A minibinder against a DinB-like protein from Myroides

The starting design was a helical minibinder of 63 residues that laid its first and third helices against a mostly helical surface of a DinB-like domain-containing protein from Myroides. Every structure and outcome described here was predicted computationally, and none was tested by experiment.

Target: MSHLNYIKKAEGYKVEDALLNRIPVIVETLEEITKQNKWNFAYAEGKWTLKEVVQHLIDCERIFSYRALHIARQDTSILSGFDENIYVDNAKREDKGVSELVEEYVCLMKSIYFEFKGFTKDALALSNQVANYVVTVEEIGKIMYGHSLHHLDVIKERYLD

Starting design: SLERDLFTLKLFFLPENYEEAKERFLKEIEELGDDGTPEAIQELLRAFVEEAARKRAAAAAAQ

On binder helix 1, R4 and F7 lay against the target around P24 and E28, with R4 forming a salt bridge to E28. Binder T8 touched target L20, the backbone of binder L11 hydrogen-bonded to target K110, and binder F12 nestled among target L20, I23, K110 and F114.

From helix 3, L45 and V49 also covered target L20, and Q42 hydrogen-bonded to target N21. Binder R46 and E50 paired with target D17 and K117, respectively, while binder R46 and R56 sat near the like charges of target K14 and K110. All substitutions below are in the binder, and each variant was compared with its parent, the best design up to that point.

1. T8→F + E50→Y + R56→E was predicted to destabilize the complex severely. No reliable pose emerged, so the new contacts could not be read. A phenyl ring may have been too bulky where threonine met target L20, and tyrosine could not reproduce the salt bridge to target K117, but the three changes could not be separated.

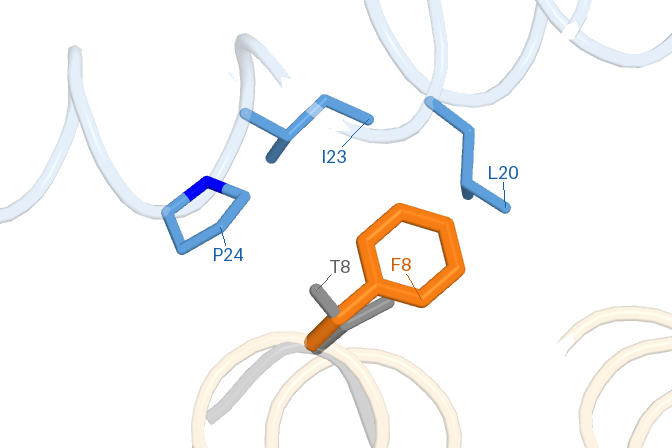
T8→F overlaid on the parent's pose near target L20, I23 and P24, with the old side chain gray, the new one orange and target residues blue. Each close-up shows one of several predicted models, with close polar atoms joined by dashes; the discussion ignores those that don't recur across predictions.

2. With R4→K + F12→L + L45→F, predicted binding was greatly reduced, and the binder could not be placed with confidence. Both aliphatic-aromatic swaps altered side chains resting on target L20, one shrinking and one growing, while lysine replaced the arginine paired with target E28. Any of these could have contributed.

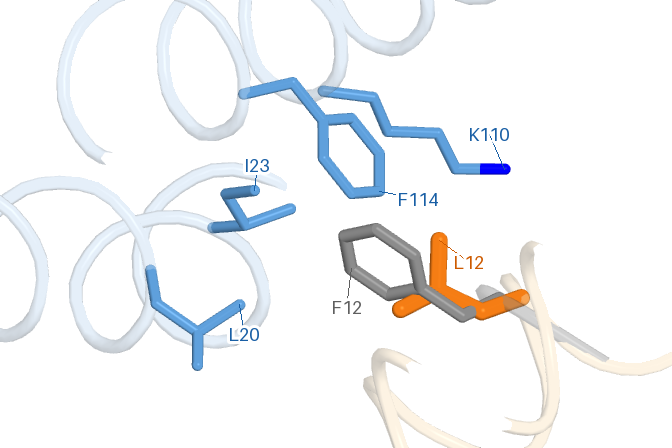
F12→L overlaid on the parent's pose, with target L20, I23, K110 and F114.

3. R46→K had a positive predicted effect and became the parent. Arginine on helix 3 had bridged only to target D17, whereas lysine reached both E16 and D17. The second salt bridge plausibly outweighed the continued proximity of target K14 and a new like-charge approach between binder E43 and target D17.

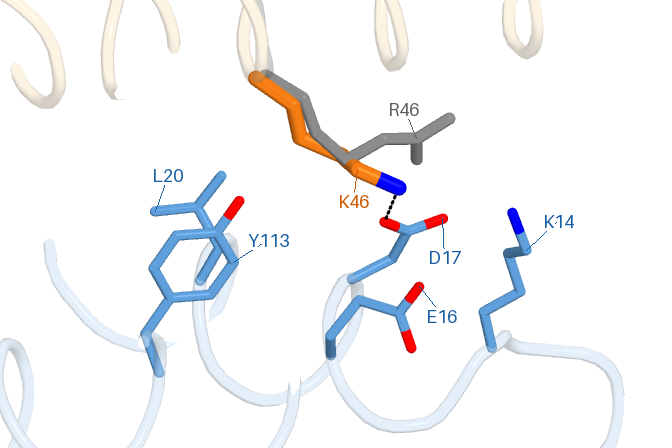
R46→K beside target K14, E16 and D17.

4. L11→Q + L45→Q was predicted to weaken binding sharply. The backbone hydrogen bond from position 11 to target K110 survived, but Q45 only grazed target L20 and N21. Binder V49 also came off L20, although binder F12 gained contact with target Y113. Polar amides were probably poor replacements for leucines around this hydrophobic patch.

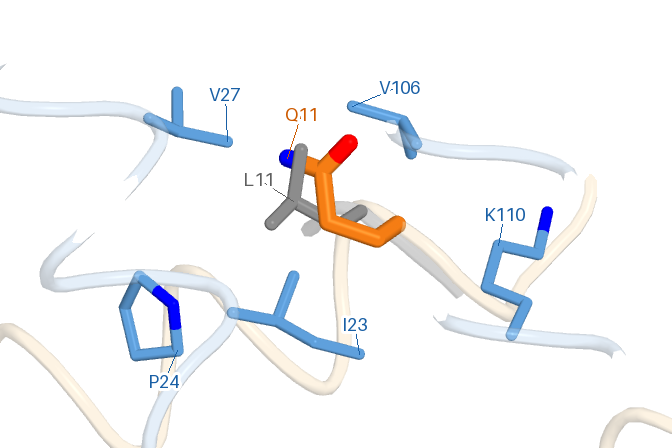
L11→Q among target I23, P24, V27, V106 and K110.

5. Predicted binding was improved by F7→L + D35→N, and both were carried forward. Leucine kept the helix 1 contacts with target P24 and V27 and no longer touched E28, while binder K46 settled against target E16. A compact hydrophobe may suit this spot better than a ring pressed against a carboxylate. Position 35, in a loop, made no lasting target contact, though a contribution from it could not be excluded.

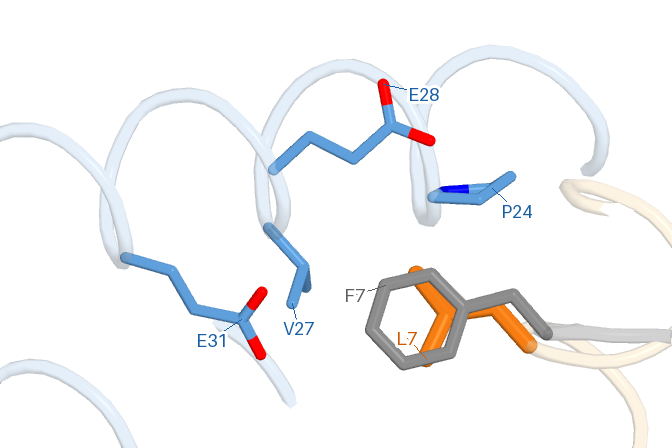
F7→L next to target P24, V27 and E28.

6. For F12→M, the predicted effect was negative. Phenylalanine had touched target L20, I23, K110 and F114, and methionine retained only K110. Packing also loosened at binder R4, K46 and V49, despite a salt bridge from binder E50 to target K117. A flexible, unbranched chain apparently could not fill the space as the flat ring had.

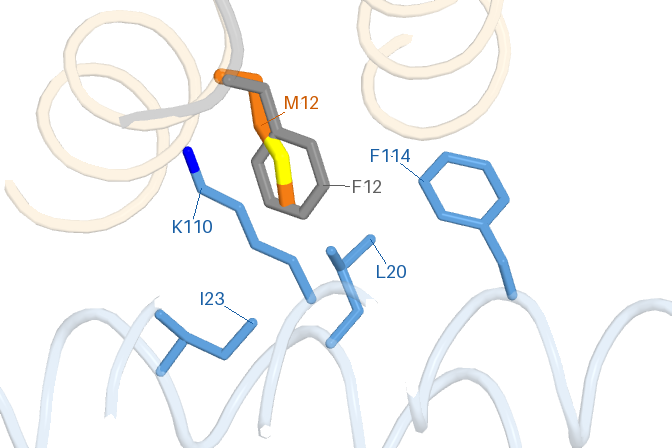
F12→M with target L20, I23, K110 and F114.

7. R4→W + T8→Y was predicted to be strongly destabilizing, and no dependable pose was found. Tryptophan removed the charge that had paired with target E28, and tyrosine put a large ring where threonine had met target L20. Crowding along helix 1 was a reasonable suspicion, though neither substitution was tested alone.

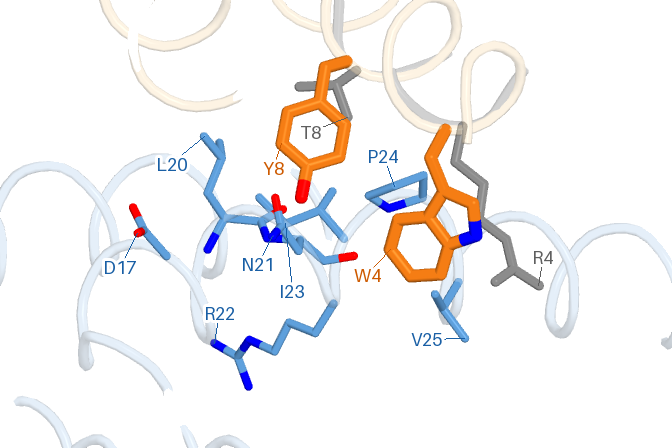
R4→W + T8→Y overlaid on the parent's pose, along target L20, N21, P24 and V25.

8. L7→K + K46→R reduced predicted binding. K7 still lay on target P24 and V27, and added contact with E28 and a salt bridge to E31. R46 kept target D17 but lost E16. Even with binder E50 bridging to target K117, the new ion pairs at the edges evidently did not compensate.

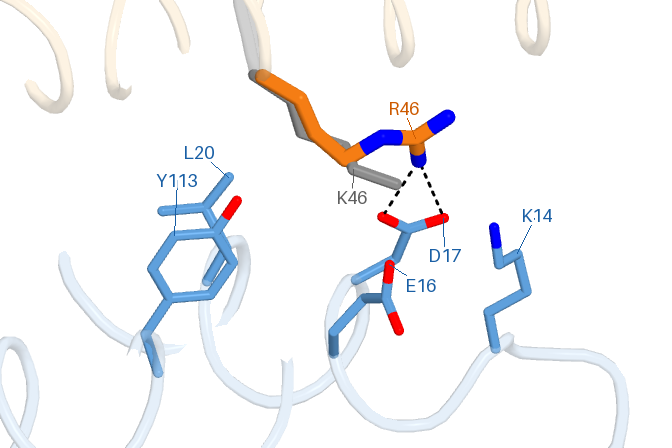
K46→R near target K14, E16 and D17.

9. A47→S + E50→D left predicted binding essentially unchanged, and the parent was retained. Position 47 stayed clear of the target. Aspartate formed a salt bridge to target K117, which glutamate had only brushed in this parent. Such a peripheral pair may be worth little because water competes for both charges.

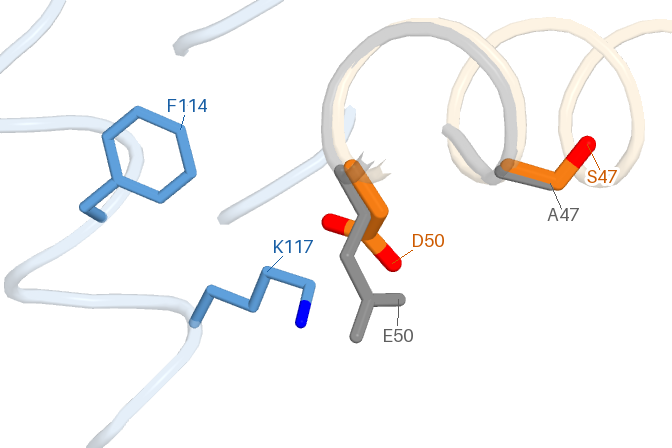
A47→S + E50→D, with target F114 and K117.

10. The predicted effect of L7→N + E43→I + E50→P was strongly negative, with no trustworthy pose to inspect. Asparagine put a polar group where leucine had covered target P24 and V27, and proline probably disturbed helix 3. Any benefit from removing the binder's E43 charge near target D17 was hidden.

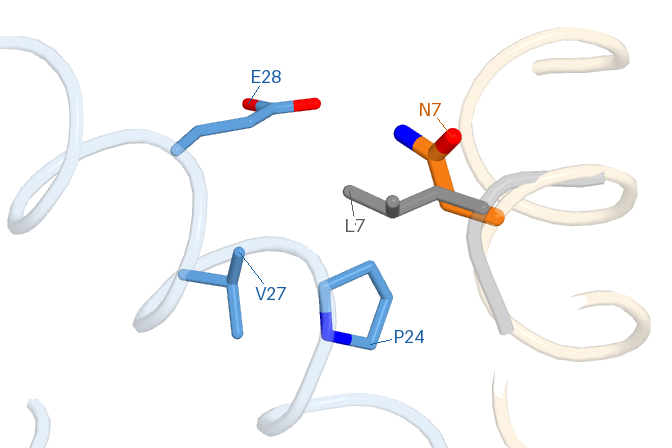
L7→N overlaid on the parent's pose, with target P24, V27 and E28.

11. L11→A was predicted to weaken binding. The hydrogen bond to target K110 persisted, as it required only the backbone, but binder V49 lost its contact with target L20. That loss had also accompanied the variant carrying Q11, suggesting that the leucine side chain helped seat the helices on the target.

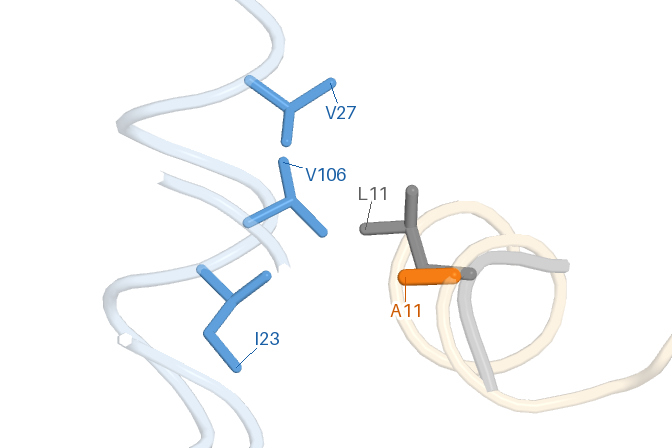
L11→A near target I23, V27 and V106.

12. Predicted binding fell steeply with Q42→N + K46→R + R56→A. N42 kept the contacts with target D17 and N21, R46 this time bridged to both target E16 and D17, and A56 removed a like charge near target K110. Binder E50 also paired with target K117. These contacts did not explain the decline.

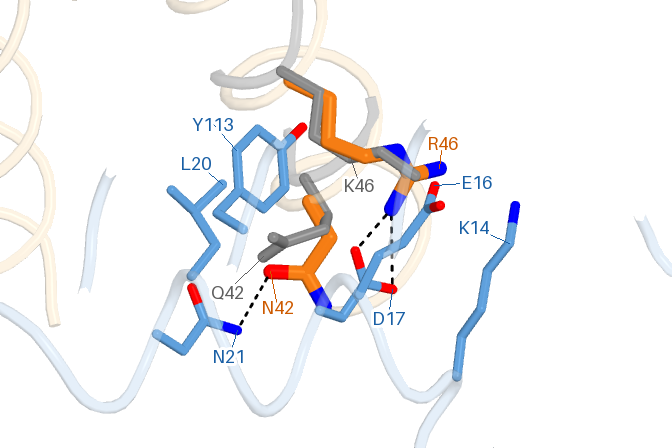
Q42→N + K46→R, with target E16, D17, L20 and N21.

13. F12→V was predicted to destabilize the complex greatly, and this single change left the binding pose uncertain. Valine is short and branched close to the backbone, so it presumably could not span target L20, I23, K110 and F114. Together with methionine, it indicated that hydrophobicity alone was insufficient here.

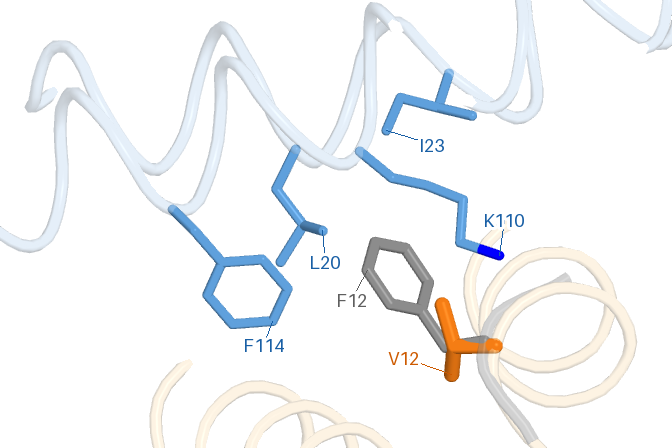
F12→V overlaid on the parent's pose, among target L20, I23, K110 and F114.

14. K46→R + A59→S had a negative predicted effect. S59 made no stable target contact, while R46 held target D17 and gave up E16. Binder E50 again bridged to target K117 without rescuing the variant. This agreed with the preference for lysine seen in variant 3, although variant 12 showed that arginine could sometimes reach both acids.

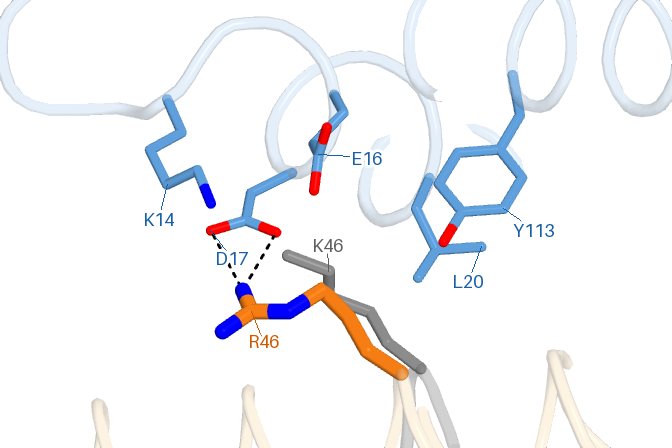
K46→R alongside target K14, E16 and D17.

15. With F12→N + L45→I + K46→R, binding was predicted to be much weaker, and no credible pose remained. Asparagine replaced the ring in a largely nonpolar hollow, and isoleucine reshaped a contact with target L20. The earlier single substitutions made position 12 a likely contributor, but its share was not isolated.

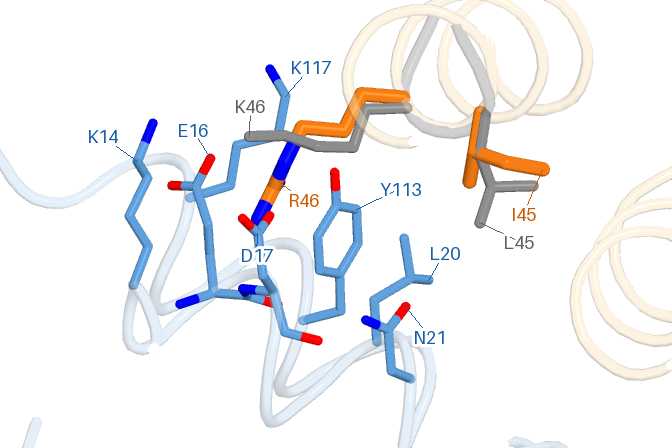
L45→I + K46→R overlaid on the parent's pose, near target E16, D17, L20 and N21.

16. E3→R + E23→R made no appreciable difference to predicted binding and was not adopted. Position 3 had made no persistent target contact, and arginine there formed a salt bridge to target E28, already paired with binder R4. Binder position 23, on helix 2, stayed off the interface. A second partner for the same carboxylate seemed to add little.

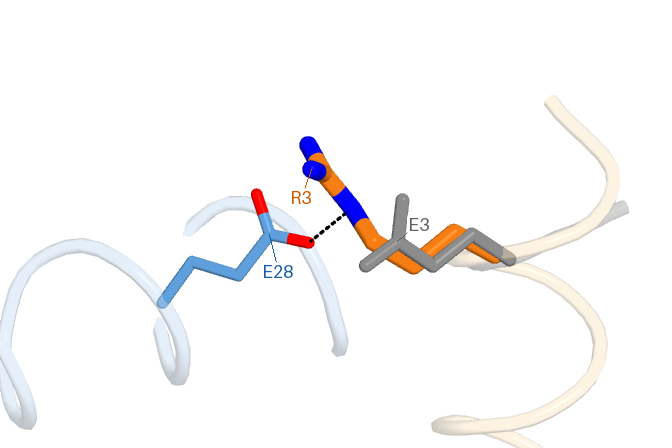
E3→R beside target E28.

17. Q42→R was predicted to destabilize the complex. Arginine still lay against target D17 but formed no salt bridge, and the hydrogen bond to target N21 disappeared. Binder T8, L45 and V49 all lost contact with target L20, suggesting that the larger side chain pushed the binder off this patch.

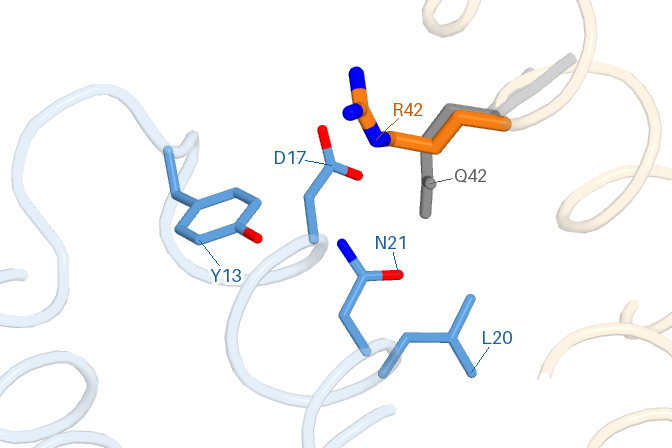
Q42→R with target D17, L20 and N21.

18. E3→R + E23→R + R54→E was predicted to strengthen binding and became the parent. R3 again bridged to target E28, while binder positions 23 and 54 made no steady contact. The only difference from variant 16 was R54→E, which therefore tipped the result in this background. The contacts did not show why, but an effect on overall charge or on the binder's own fold was possible.

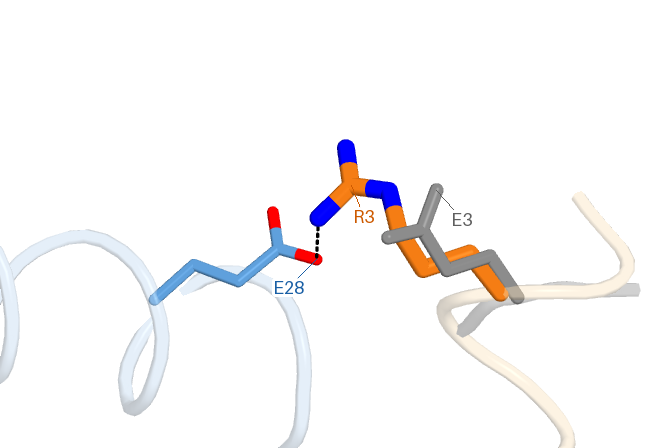
E3→R with target E28.

19. L7→Y + Q42→K greatly reduced predicted binding. Tyrosine kept target P24 and V27, reached E28 and hydrogen-bonded to E31, while lysine preserved the contacts with target D17 and N21. However, binder V49 left target L20. The extra peripheral contacts may have come at the expense of central packing, though neither substitution could be singled out.

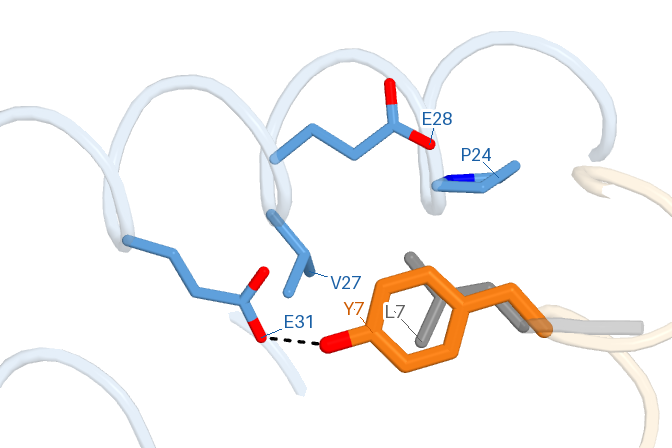
L7→Y beside target P24, V27, E28 and E31.

The best design overall was variant 18, carrying E3→R + F7→L + E23→R + D35→N + R46→K + R54→E. Its interface was modelled confidently, and its predicted binding was greatly improved over the start.

Final design: SLRRDLLTLKLFFLPENYEEAKRRFLKEIEELGDNGTPEAIQELLKAFVEEAAEKRAAAAAAQ

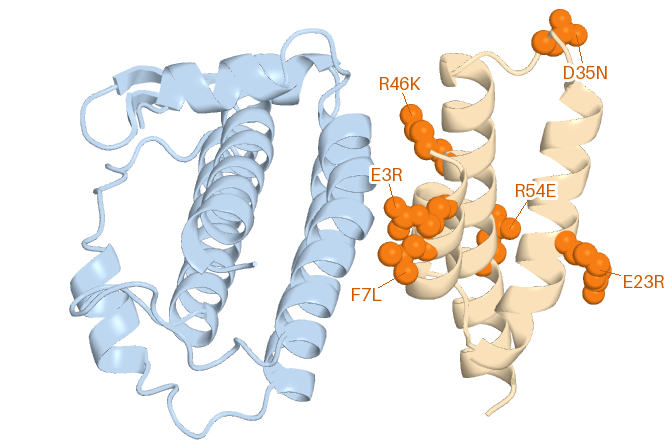
The whole final complex, with the target pale blue, the binder pale orange and side chains that differ from the start as orange spheres.

The predictions favored a binder that kept target L20 closely covered by T8, F12, L45 and V49. Phenylalanine at binder position 12 was the clearest requirement, with leucine preferred at 11 and, on evidence from combined substitutions, at 7 and 45. Around that core, they favored lysine at 46 for target E16 and D17, glutamine at 42 for target N21, and retaining arginine at 4 for target E28. Arginines at 3 and 23 helped only in the variant that also had glutamate at 54.

The changes to avoid, by these predictions, were smaller or polar replacements in the hydrophobic core, arginine at 42 or 46 and, less certainly, large rings at 8. Added polar contacts with target E31 or K117 never came with a gain, and every posed variant that lost the contact between binder V49 and target L20 was predicted to bind more weakly.